The starting design is a 67-residue minibinder of three helices, and its target is shikimate kinase from Paracidovorax citrulli.

Target sequence: MRGPQLSIHLIGLPGSGKSTVGRHLARRLGLPFIDSDHVIEQRIGGSIRGFFDREGEAAFRDLEEEVILELTEANVPPQVLATGGGVVIRPGNRTRLRERGTVVYLNASPEEIFRHIRHDQTRPLLQVGSPLDRLRELQRERDPLYREAAHFVISPERGKNVAALVQHIAMQLELAGIRPPSP

Starting binder: GREELMAEIRPYAIEAKELKRILKNEPLSDEEKRRKQKRLNAAVDEILDLMERAGASMAELRRRFGL

Modelled complex:
């Protein structure tokens, strides 16, 4: 489907590389990069975890949906938008992301995500307990929702770097006739 | 040689375009969609590998294969 917008929306599990891939993709396409979780944190003046703990999930999902609505308004210039791992929980978000841009699902396996997180000495573990089991649970719950929202499903392979993923996404965009403005 | 590598791209480019058309326009079950998306990704990876080996650009692919 040739989308009506040139915007690219990245979805996928926490730790799947949405921000890193998104920044590199944005640079390649000559588009601005926006991370919706960063926008949320700036709006609340603090961390998403802190807000979640104080106000609960429903309040967070309401805020997230409001931010997605704003970032996907018709007058927003083309952009690469990285989203939170739970953005697909609300059906309104799935619809807006799909209708207002091209949705790319970065389907990194829980095992690959865990391997990267475990080796990141500057980042604490995602949660107490078994992060790998939690990632597997999230994948089982959310994979159908990610696939419903996605135009493209990209499965990062072991040994593939960010440049290779960006090249693959760029080829998928070419095949769909999606060409951002050239400099 | 280089021309042989470029010729090898053609069947993958044709397959990828047809899979894109099907995924965009045809009603598919969830399982059918997953299978076609996987095939599409594999075809794209083959195109990219052949491009690298041939030293071909995206502009060259556009001209030769109508991307």

Every structure here, and every gain, loss or neutral result, is a computational estimate rather than a measurement.

The binder's second helix supplies most of the contacts. Its V44, L48 and M51 lie against target M171, its N41 hydrogen-bonds to target Q172 and the V153 backbone, its D45 hydrogen-bonds to target H168, and its R34 pairs with target D143. The first helix reaches target Q172 and L175, while the third meets target M171 and E174.

Problem: What happens when R62M is made in the binder's third helix?

Solution: The model finds binding far less likely. R62 forms a salt bridge with target E174, and with methionine there is no reliable placement of the binder. That charge pair probably outweighs any repulsion from nearby target R179. The starting design remains the current lead.

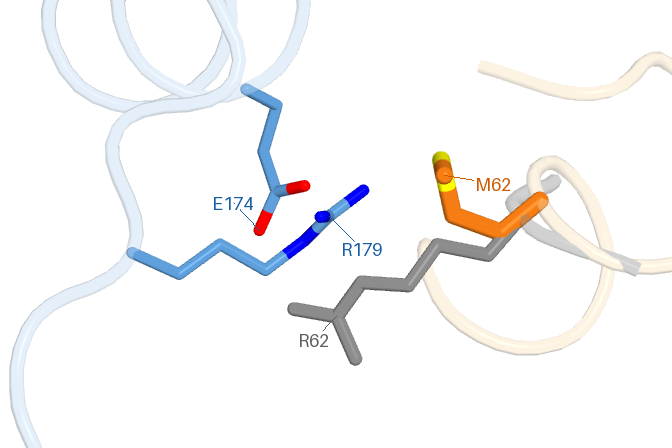
R62M is overlaid on the earlier pose beside target E174 and R179, with the old side chain gray, the new one orange and target residues blue. Dashes in these pictures mark polar contacts in a single prediction; only those that persist from model to model count as bonds in the text.

Problem: How does L40R, in the second helix, compare?

Solution: This variant is more likely to bind, by the model, and becomes the current lead. Leucine rests against target Q172, whereas arginine lies along target F152 and hydrogen-bonds to the H151 backbone. Its length and polar tip seem to suit this strand region. Elsewhere, binder L61 gains contact with target M171, while binder A16 and K20 lose target L175 and Q172, respectively.

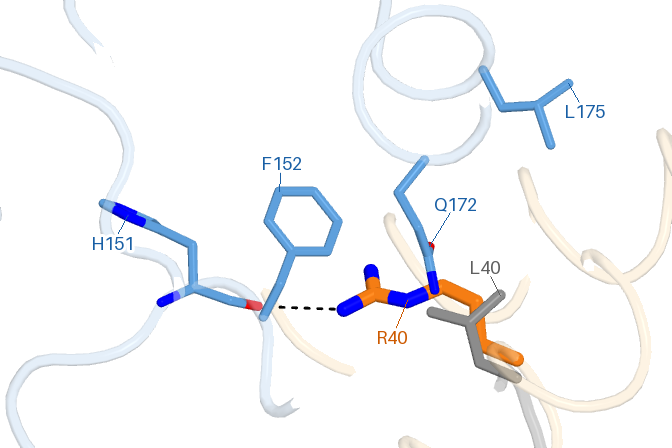
L40R is shown with target H151, F152, Q172 and L175.

Problem: What follows from V44N, one turn along that helix?

Solution: Predicted binding becomes much less likely. Valine fits among target H168, M171 and Q172, but the variant sits differently, with asparagine against target L175. A polar amide is probably costly to bury in valine's place.

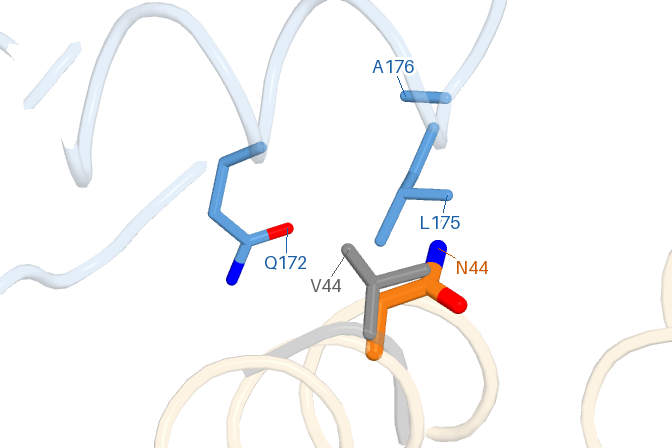
V44N appears with target Q172, L175 and A176, the old binder overlaid on the new pose.

Problem: What does A42E do in the second helix?

Solution: The computed chance of binding stays about the same. Neither alanine nor glutamate keeps a contact with the target, which may explain why the charge is tolerated. The current lead keeps A42.

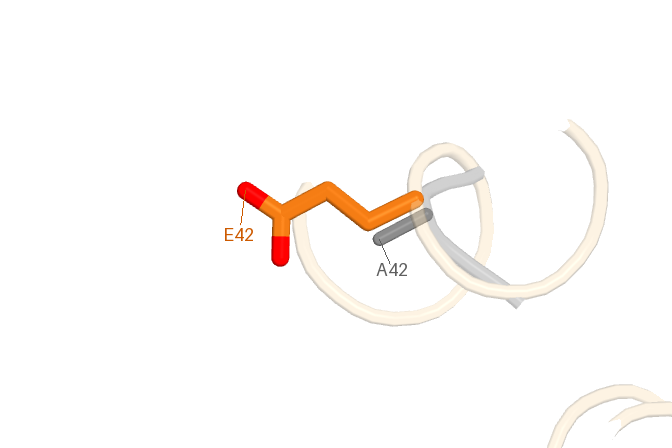
A42E is shown with no target residue close enough to draw.

Problem: How does the third helix respond to M58R?

Solution: By the model, the design is far less likely to bind. Methionine lies against target M171 and E174, and arginine leaves the binder without a dependable pose. Although it could in principle pair with E174, losing nonpolar packing appears to matter more.

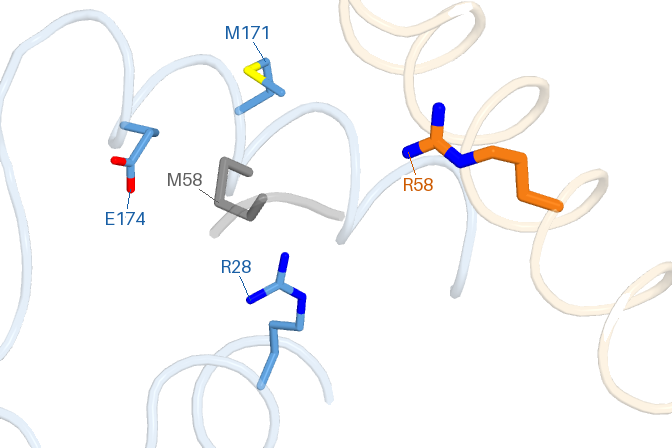
M58R is overlaid on the earlier pose near target R28, M171 and E174.

Problem: What is the effect of I47M, in the second helix?

Solution: The predicted likelihood of binding drops sharply. In the current lead, I47 touches target M171, but the variant cannot be placed with confidence. Both side chains are nonpolar, so isoleucine's branched shape may be what counts.

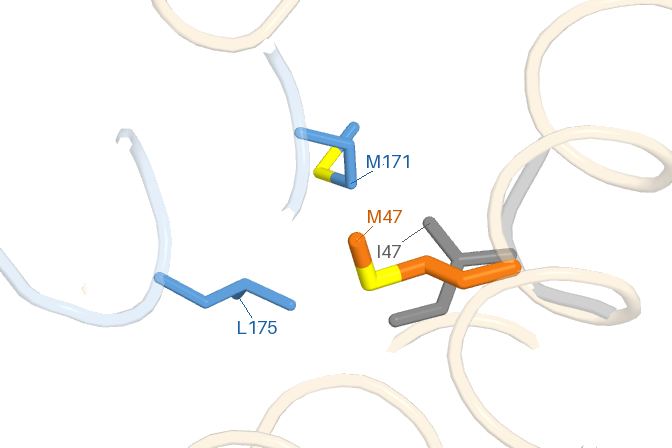
I47M is overlaid on the earlier pose beside target M171 and L175.

Problem: How does the binder fare with R40W?

Solution: It is much less likely to bind in the model. Tryptophan retains target F152 and adds Q172, L175 and A176, but gives up the H151 backbone bond. The binder shifts, gaining contacts that include a salt bridge from its E52 to target K160, while its R34 and Q37 leave target R147 and V153. The bulky ring may push the helix out of a better seat.

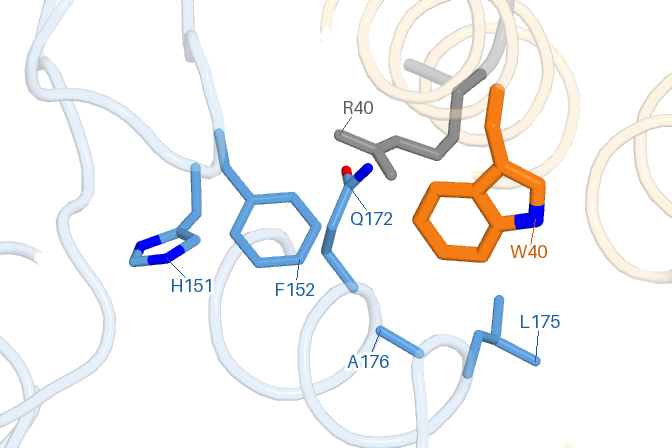
R40W is shown with target H151, F152, Q172, L175 and A176.

Problem: What does a round with I47T give?

Solution: Binding is computed to be far less likely. No convincing pose replaces the one with isoleucine against target M171. Threonine is also branched, but smaller and polar, suggesting that branching alone is insufficient.

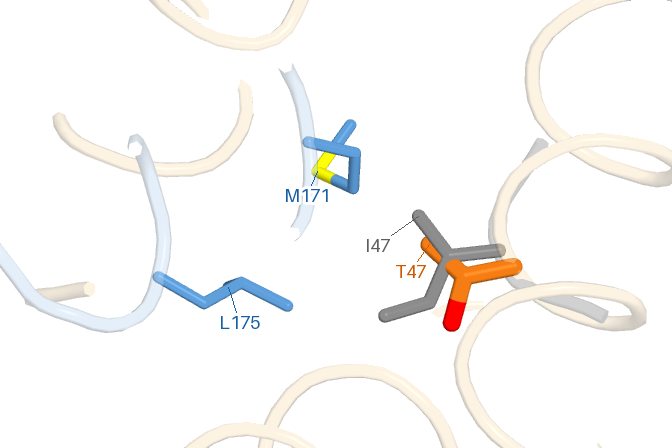
I47T is overlaid on the earlier pose beside target M171 and L175.

Problem: What comes of D45L, in the second helix?

Solution: The model rates this design much less likely to bind. Aspartate's hydrogen bond to target H168 disappears, and the binder sits elsewhere, with leucine against target R134 and L135. That bond plausibly helps fix the binder's position.

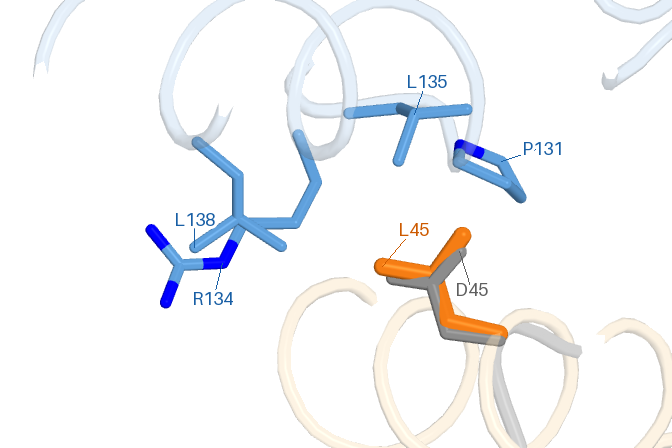
D45L appears with target R134 and L135, the old binder overlaid on the new pose.

Problem: How does M58W compare with the current lead?

Solution: Its modelled chance of binding is far lower. Methionine's fit against target M171 and E174 gives way to an uncertain placement. Together with M58R, this suggests a need for a side chain both slender and nonpolar.

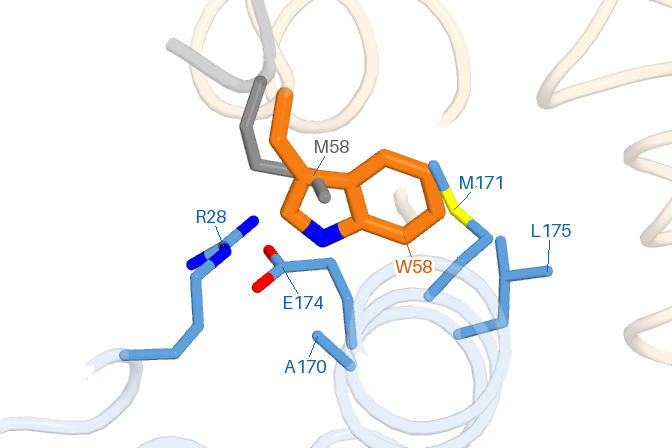
M58W is overlaid on the earlier pose near target R28, M171, E174 and L175.

Problem: What happens with A13I, in the first helix?

Solution: Binding becomes more likely, by the model. Alanine only grazes target L175, while isoleucine settles against it, probably filling a nonpolar gap. The current lead now carries both L40R and A13I.

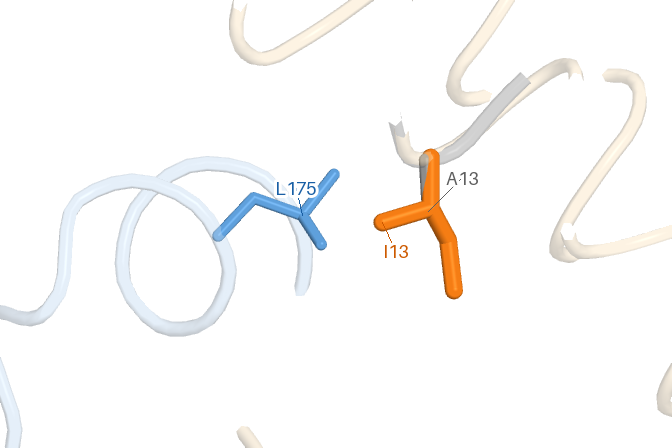
A13I is shown with target L175.

Problem: What does A42E do on this background?

Solution: The predicted likelihood of binding is essentially unchanged. Once again, neither side chain holds a steady target contact, and the change is not kept.

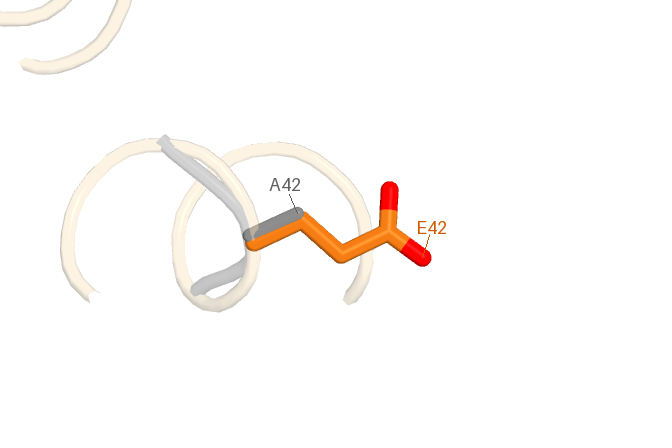
A42E is shown without target residues, none being close enough.

Problem: How does the second helix take V44S?

Solution: The variant is predicted to be far less likely to bind. The binder shifts, and of valine's target partners, H168, M171 and Q172, serine keeps only Q172. As with asparagine, a polar group seems a poor substitute for valine's nonpolar surface.

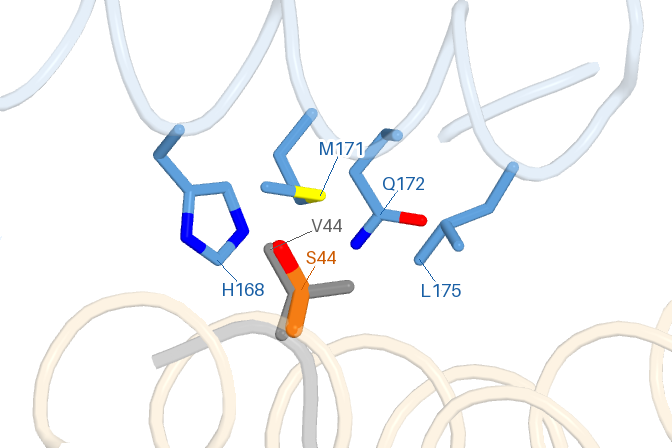
V44S is shown with target H168, M171, Q172 and L175.

Problem: What results from L48Y, a turn further on?

Solution: The computed chance of binding falls steeply. Leucine nestles against target Q167, H168 and M171, whereas tyrosine yields no trustworthy arrangement. Its longer, rigid side chain may not fit between the helices.

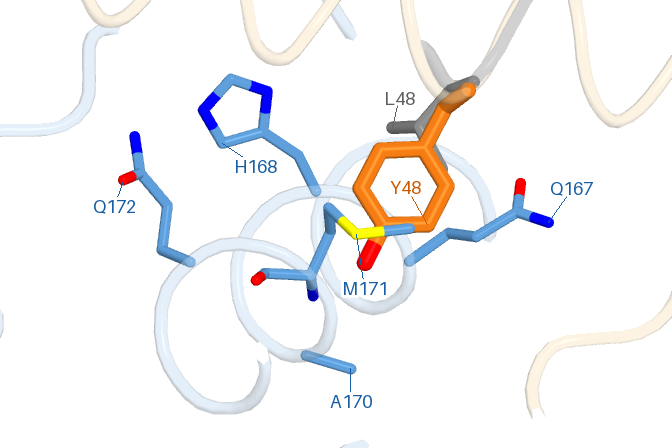
L48Y is overlaid on the earlier pose near target Q167, H168 and M171.

Problem: Where does I47A leave the design?

Solution: It is much less likely to bind, according to the model. Alanine probably cannot reach target M171 as isoleucine does, and the binder has no settled pose. Methionine, threonine and alanine together suggest that shape, polarity and size all matter here.

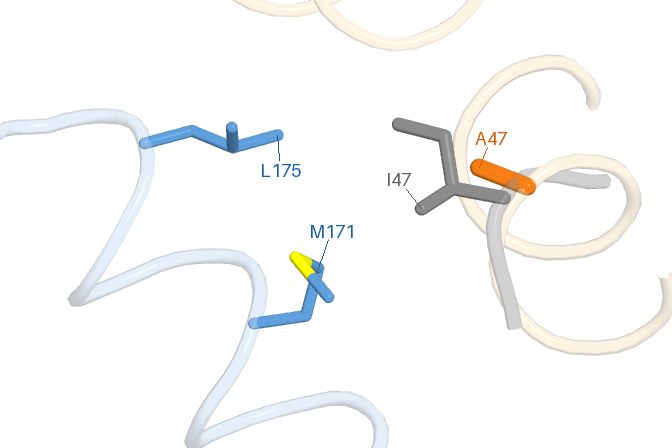
I47A is overlaid on the earlier pose beside target M171 and L175.

Problem: What is the effect of K17R, in the first helix?

Solution: The model finds binding about as likely as before. Lysine leans on target L175, while arginine hydrogen-bonds to that residue's backbone, and binder K20 picks up target F152. The exchange appears roughly even, and K17 stays.

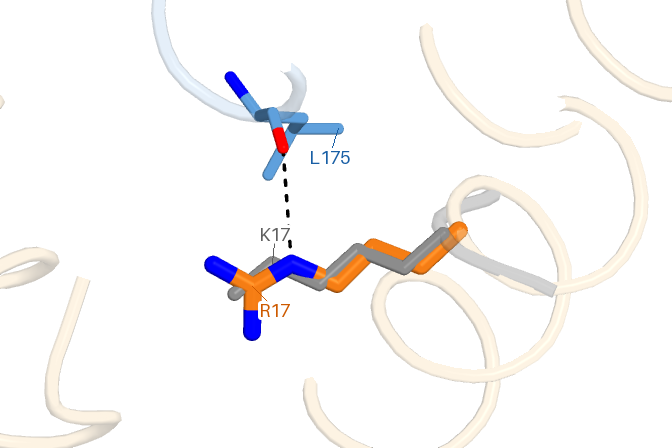
K17R is shown with target L175.

Problem: What about K17Q at the same position?

Solution: The predicted chance of binding hardly moves. Glutamine likewise trades packing against target L175 for a bond to its backbone, so positive charge seems dispensable here. The current lead stands.

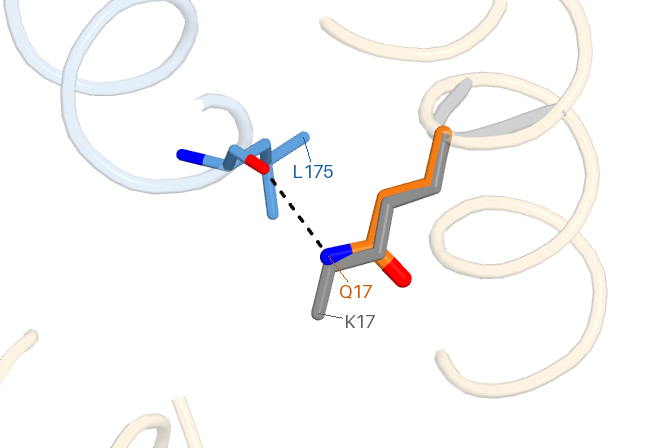
K17Q is shown with target L175.

The best design of the series carries A13I and L40R and is far more likely to bind than the start, by the model.

Final binder: GREELMAEIRPYIIEAKELKRILKNEPLSDEEKRRKQKRRNAAVDEILDLMERAGASMAELRRRFGL

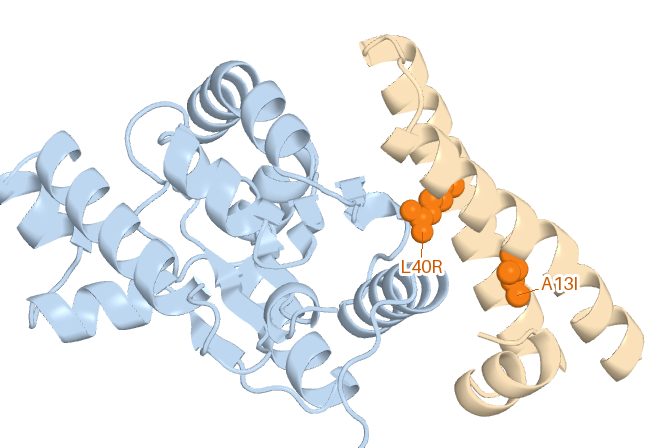
The whole final complex shows the target in pale blue and the binder in pale orange, with binder I13 and R40 as orange spheres.

For this target, the predictions favor closely fitted nonpolar side chains around the helix bearing its H168 and M171. On the binder, that means V44, I47, L48 and M58, accompanied by M51 and L61, which are not varied. Isoleucine at binder position 13 extends this packing to target L175.

Around that core, they favor specific polar partners: binder D45 for target H168, binder R62 for target E174, and binder R40 along target F152. R40's bond to the target H151 backbone is absent from the final model, so it may not be the source of the benefit. Binder R34, Q37 and N41 also make polar contacts, though no round tests them.

The predictions argue against polar, undersized or bulky aromatic replacements in the core, methionine at binder position 47, tryptophan at 40, and nonpolar replacements at 45 or 62. Binder positions 17 and 42 appear freer, accepting the polar and charged side chains tried there.